# Reading the interface of a minibinder against a RelE/StbE toxin

The target is a RelE/StbE family mRNA interferase toxin from a type II toxin-antitoxin system of the Terrabacteria group: MVYKLKYEKKAIKQIQKLDNSVKIMLKKWIEKNLLNTENPRIHGKALVGDKSGFWRYRIGNYRLITEIRDDELLIIAISFEHRSSVYKK

The starting design is a 90-residue minibinder: HMSITEFLDYLLKPISDEQHLQQLLNNRARTIKYYNETKKALANLKKKYKNDKKKYKELKKDYKDDIKFTEGYLELLKEEIEIVKAKIAQ

Co-folded model of the target and the binder:
């Protein structure tokens, strides 16, 4: 059984602002690692332990934050943020 | 219902190879800036967390991992830049 990717408005807005070079890198990464995956947790790390369903991927200098819903076979892209915003200096 | 990859294709603007190259070069410049800022932040961690060795060690590892990952991404950008340069030269 394979997972489908979906996106939320926040992630859409963040991606829309990016240069084509970053959008292409994101697309290539998703196609290689997440598209039609049977195991979305092979890559990345849990955000808040194993109970949250939230998963973080590193893609270039960005973090893709997702929610994984195993009962619906969905990966929901919540945000796509530059790593510097995570440190908030 | 549109997948995220179909959505990304929808969002890609038609741009020339020359414009694509400029965007890659800009991305590389931003990545170098982030890399240098992260290295400076790492150099200051010991002073900032002088009284909390456990937190210093945890953050030191995170910063070092980020630096290593960023070095890998700079290599990827170099490769992409060369590919687009070759397309322009054709």
């Amino acid at each position: 059984m394979v997972y489908k990717l979906k996106y939320e408005k926040k992630a859409i807005k963040q991606i829309q602002k990016l240069d084509n070079s970053v959008k292409i890198m994101l697309k290539k990464w998703i196609e290689k690692n997440l598209l039609n995956t049977e195991n979305p947790r092979i890559h990345g790390k849990a955000l808040v332990g194993d109970k949250s369903g939230f998963w973080r991927y590193r893609i270039g200098n960005y973090r893709l934050i997702t929610e994984i819903r195993d009962d619906e076979l969905l990966i929901i892209a919540i945000s796509f943020e530059h790593r510097s915003s995570v440190y908030k200096k | 219902h549109m997948s995220i990859t179909e959505f990304l294709d929808y969002l890609l603007k038609p741009i020339s190879d020359e414009q694509h190259l400029q965007q890659l070069l800009n991305n590389r410049a931003r990545t170098i800036k982030y890399y240098n800022e992260t290295k400076k932040a790492l150099a200051n961690l010991k002073k900032k967390y002088k009284n909390d060795k456990k937190k210093y060690k945890e953050l030191k590892k995170d910063y070092k991992d980020d630096i290593k990952f960023t070095e890998g991404y700079l290599e990827l950008l170099k490769e992409e830049i060369e590919i687009v340069k070759a397309k322009i030269a054709q």

The binder's first helix lies against target residues L5, Y7, I12 and L26. The following loop and second helix meet target D19, N20 and S21, while the third helix runs past target M25 and the arginines R58, R63 and R83. All structures here are predictions, and every outcome is computed from them rather than measured. Each trial mutates the template, meaning the best design so far.

## The first two helices and their connecting loop

Binder L24 rests against target S21. What does L24E do?

Result: Predicted affinity is lower, and no reliable binding pose emerges. A carboxylate may be costly to shield from water here, especially near target D19.

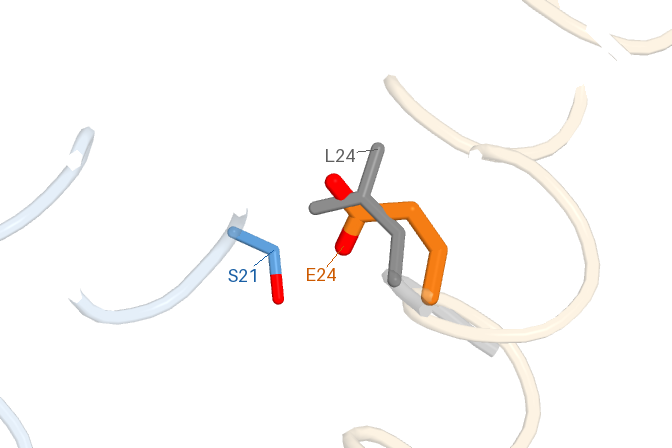
L24E beside target S21, with the old side chain gray, the new one orange and target residues blue. Each close-up shows one of several predicted models, with close polar atoms joined by dashes; some don't hold up in repeat predictions, and the text doesn't count them.

Binder Q23 touches target D19 and hydrogen-bonds to the backbone of target N20. How does Q23R fare?

Result: Computed binding goes down, leaving the binder's placement uncertain. Arginine could in principle pair with the aspartate, but probably fits this spot less well than the shorter amide.

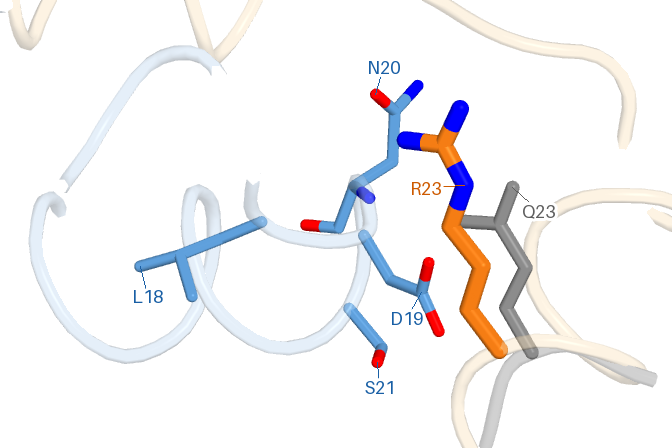
Q23R laid onto the earlier pose, with target L18, D19, N20 and S21.

Binder M2, just before helix 1, only grazes target Y7. Does M2F make a difference?

Result: Predicted affinity is about the same, so the template stays. The phenylalanine finds no lasting contact, suggesting a peripheral position.

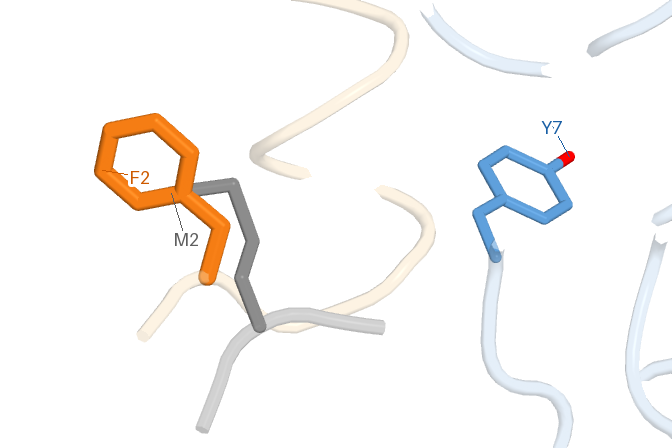
M2F near target Y7.

Binder L12 lies against target N20, K23 and I24, and binder Q23 meets target D19 and N20. On helix 3, D66 forms salt bridges with target R58, R63 and R83. What follows from L12Y/Q23K/D66R?

Result: The modelled interface deteriorates sharply, with no dependable pose. An arginine placed among arginines is plausibly repelled, but any of the three mutations could contribute.

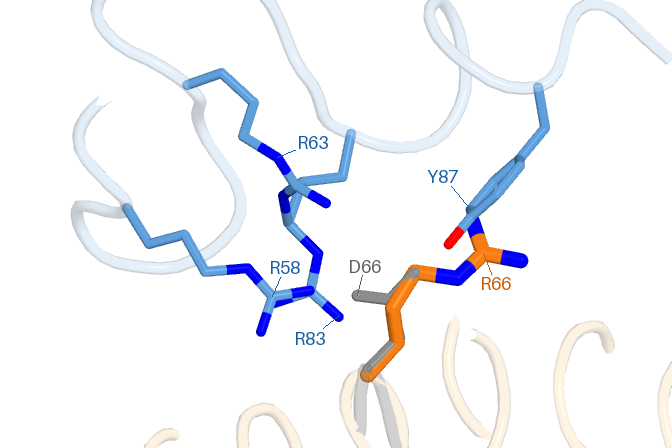
D66R laid onto the earlier pose, with target R58, R63, R83 and Y87.

On helix 1, binder I4 nestles against target L5, Y7 and I30. What happens with I4V, which is one carbon smaller?

Result: The modelled interaction gets weaker, and the binder cannot be placed with confidence. Valine may be too short to fill this nonpolar patch.

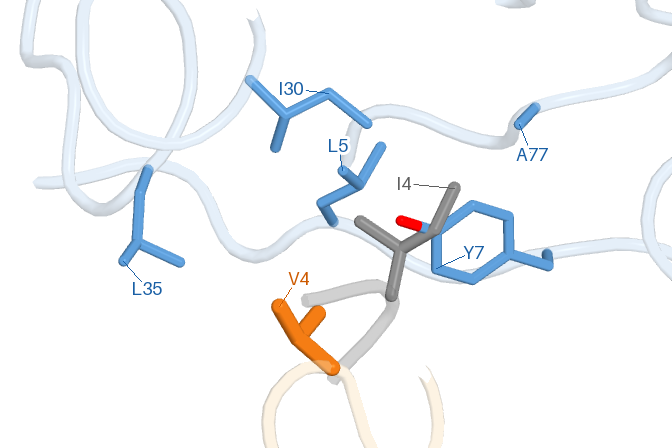
I4V with target L5, Y7, I30, L35 and A77.

## The arginine patch, the loop and the surface around target G60

The template is still the starting design, whose F69 on helix 3 leans on target R58. What comes of F69D?

Result: Predicted affinity is much higher, and this variant becomes the template. D69 forms salt bridges with target R58 and R63, and binder T5 now touches target E31. The gain could reflect the complementary charge, the removal of a bulky ring, or both.

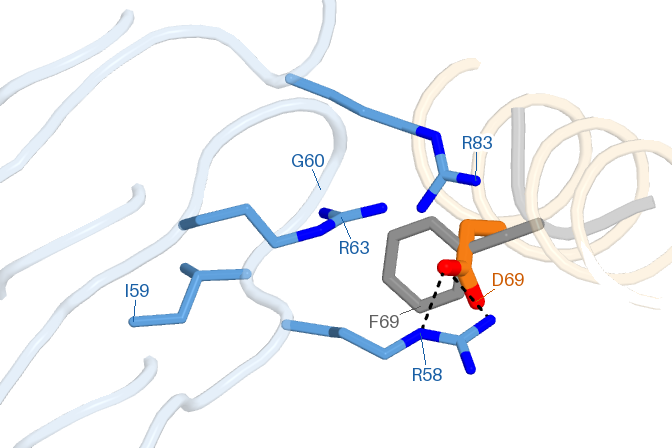
F69D with target R58, I59, G60, R63 and R83.

In the binder's loop, L12 covers target N20, K23 and I24. How does L12S compare?

Result: Computed binding goes down steeply, and no trustworthy pose remains. A small, polar serine probably cannot replace leucine's nonpolar contact with the target helix.

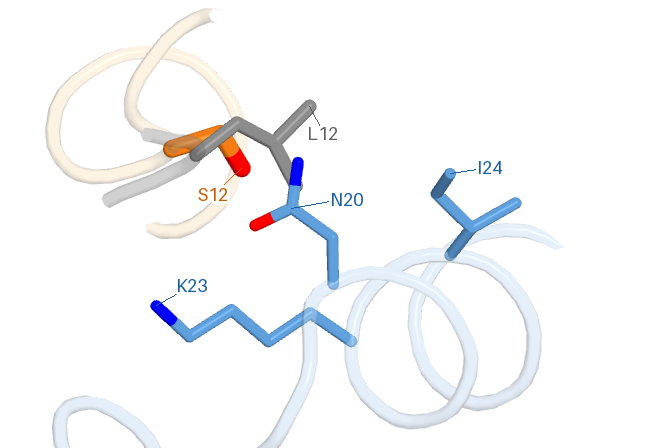
L12S with target N20, K23 and I24.

Binder T31, on helix 2, makes only glancing contact with target N61. What is the effect of T31S?

Result: The modelled interface deteriorates. S31 hydrogen-bonds to target N61, and binder T5 and D69 gain packing against target K27 and R58, respectively. These contacts do not explain the loss.

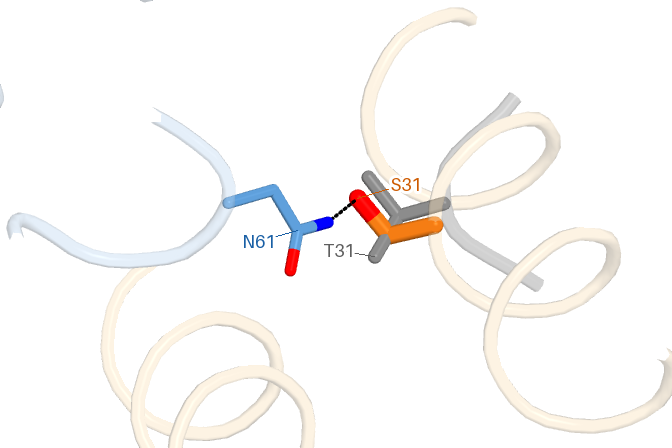
T31S beside target N61.

Binder T5 touches target E31, binder I15 in the loop touches target N20, and binder Y73 on helix 3 covers target M25, G60 and N61. Where does T5M/I15P/Y73F lead?

Result: Predicted affinity is far lower. M5 has no stable partner, P15 hardly reaches target N20, and F73 sits on target M25, I59 and G60. Binder D9, L11 and Q23 also lose contacts. Proline may distort the loop, but the mutations' effects cannot be separated.

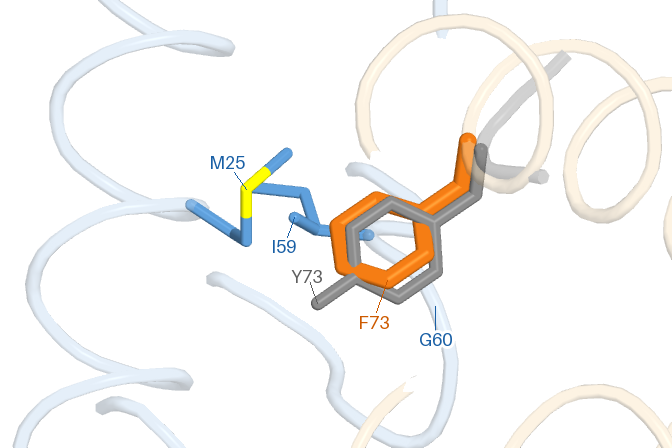
Y73F with target M25, I59 and G60, the old binder laid onto the new pose.

The backbone of binder K13, in the loop, hydrogen-bonds to target N20. Binder D69 pairs with target R58 and R63, and binder Y73 covers target M25, G60 and N61. Where does K13R/D69A/Y73M lead?

Result: The modelled interaction gets much stronger, and all three mutations enter the template. R13 keeps the backbone bond and adds hydrogen bonds to the backbone of target Q16 and K17, despite the like charge of target K23 nearby. A69 rests on target R58, and M73 on target M25, I59 and G60. This trial alone cannot apportion the credit.

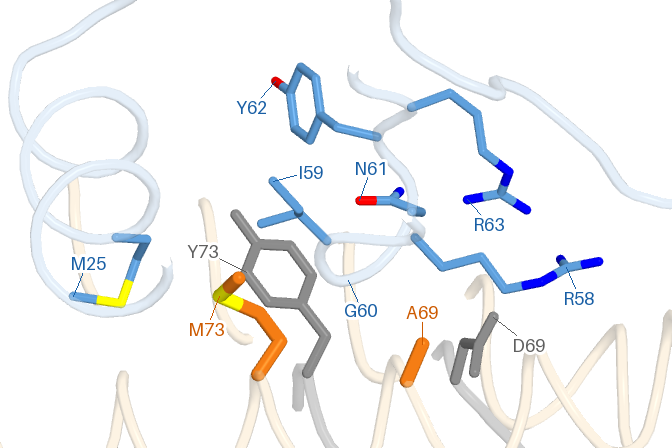
Y73M and D69A with target M25, R58, I59, G60, N61, Y62 and R63.

## Along helix 1

Binder L11 contacts target I15, Q16 and K23, and its backbone hydrogen-bonds to that lysine. What does L11G do?

Result: Computed binding holds about level, and the template is unchanged. The backbone bond survives, while binder I4 and F7 gain contacts with target I30 and I15, respectively, perhaps offsetting the missing side chain.

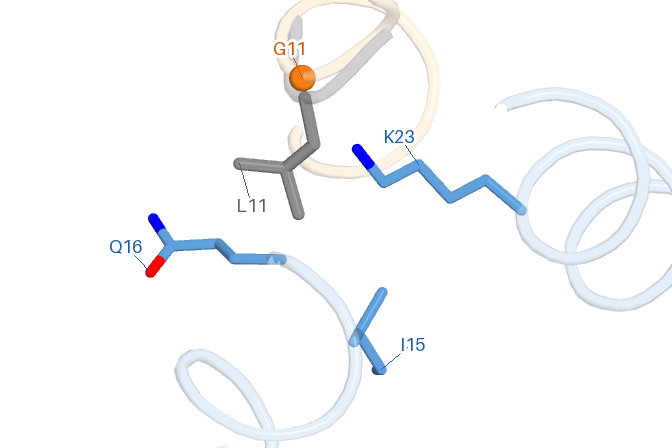
L11G with target I15, Q16 and K23.

Binder L8 sits among target Y7, I15, L26 and K27, and binder D9 forms a salt bridge with that lysine. On helix 2, K40 skims target Y87. How does L8I/D9L/K40H fare?

Result: Predicted affinity barely moves, and the mutations are not kept. I8 contacts target K23, L26 and K27, L9 touches target K27 without the charge pairing, and H40 has no regular partner. The salt bridge seems dispensable in this combination.

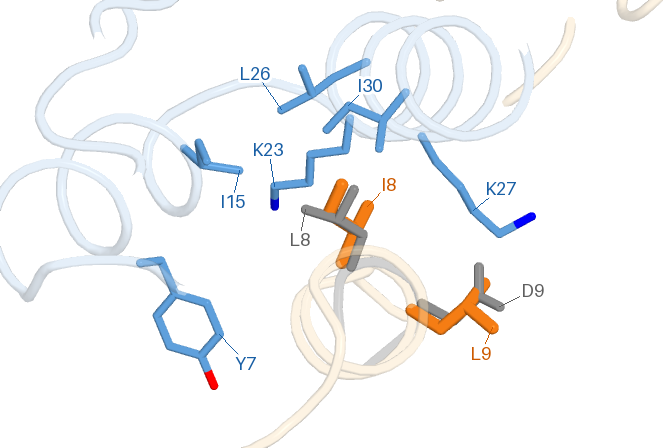
L8I and D9L with target Y7, I15, K23, L26, K27 and I30.

## Along helix 3

Binder D66 now pairs with target R58, R63 and K89. What happens when D66E lengthens the side chain?

Result: The modelled interaction is about as strong as before, so D66 stays. E66 still bridges to target R58 and R63, suggesting that either acid can serve.

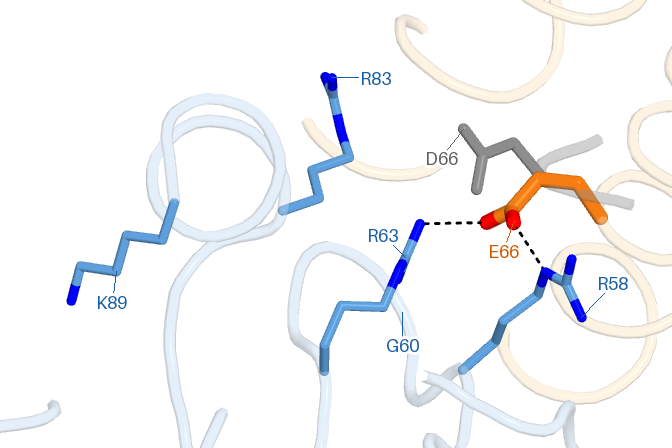
D66E with target R58, G60, R63, R83 and K89.

Binder A69 sits against target R58. What is the effect of A69M?

Result: Computed binding goes down a long way, and the prediction offers no convincing pose. Methionine, like the original phenylalanine, may be too large here.

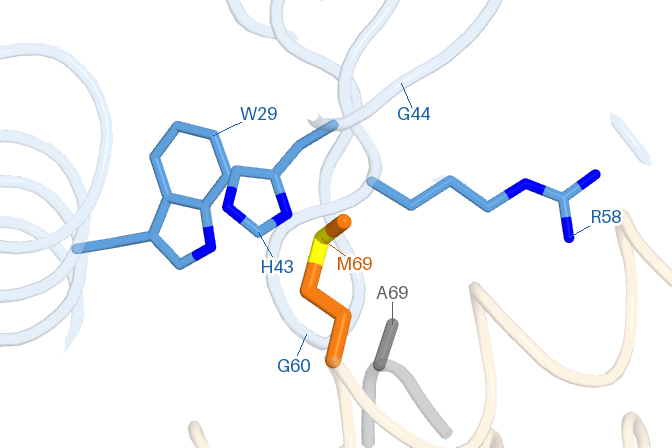
A69M with target W29, H43, G44, R58 and G60.

Binder M73 lies over target M25, I59 and G60. What comes of restoring tyrosine with M73Y?

Result: The modelled interface improves, and Y73 joins the template. It touches the same residues, possibly covering them better with its flat ring. Elsewhere, binder Q23, Y34 and D62 gain polar contacts with target S21, R63 and K45, respectively, while some packing on target V86 and Y87 is lost. The earlier triple mutation probably gained in spite of Y73M.

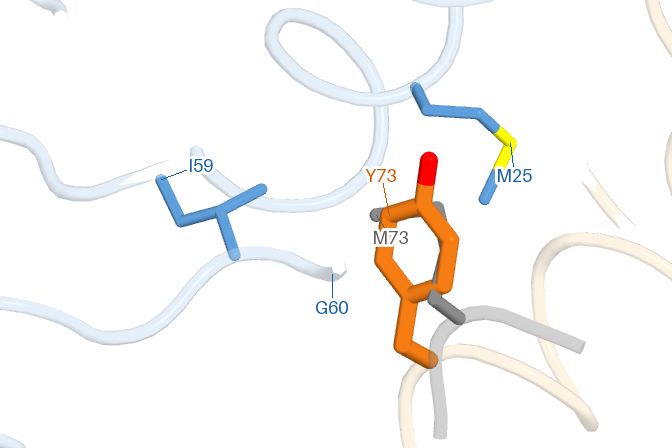
M73Y with target M25, I59 and G60.

With binder R13 and Y73 in place, A69 still touches target R58. What comes of restoring aspartate with A69D?

Result: Predicted affinity is much lower, so A69 stays. The salt bridges to target R58 and R63 return, but binder L8, H20 and Q23 lose contacts across the interface. Size offers one reading of every variant at this position: aspartate fits better than phenylalanine, and alanine better than aspartate or methionine, perhaps by letting the whole binder settle more snugly.

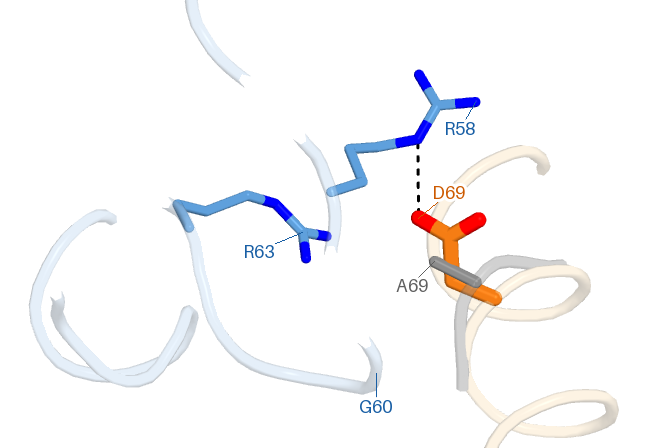
A69D with target R58, G60 and R63, the old binder laid onto the new pose.

## The whole interface

The best design carries K13R/F69A relative to the start, with far higher predicted affinity and a confidently modelled interface: HMSITEFLDYLLRPISDEQHLQQLLNNRARTIKYYNETKKALANLKKKYKNDKKKYKELKKDYKDDIKATEGYLELLKEEIEIVKAKIAQ

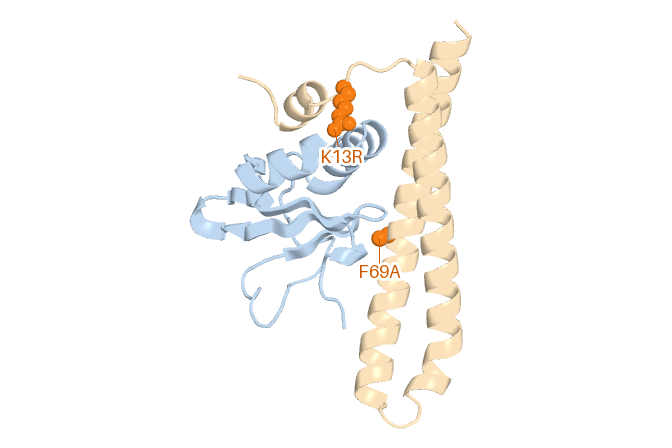
The final complex, with the target pale blue, the binder pale orange and side chains that differ from the start as orange spheres.

The predictions favor substantial nonpolar side chains at binder positions 4, 12 and 24: isoleucine against target L5 and Y7, leucine against target N20, K23 and I24, and leucine against target S21. Binder position 23 prefers glutamine to arginine. Binder R13 reaches the target's backbone, though its own contribution is untested.

On helix 3, they favor tyrosine at 73 over target M25, and a small alanine at 69 against target R58. Either acid at binder position 66 can face the target's arginines. Binder positions 2 and 11 tolerate the changes tried, as do 8, 9 and 40 when mutated together.

In the binder, the predictions argue against shrinking I4 or L12, introducing arginine at 23 or glutamate at 24, and trading T31 for serine. They strongly disfavor bulk at 69, where even an aspartate with salt bridges to the target falls well short of alanine.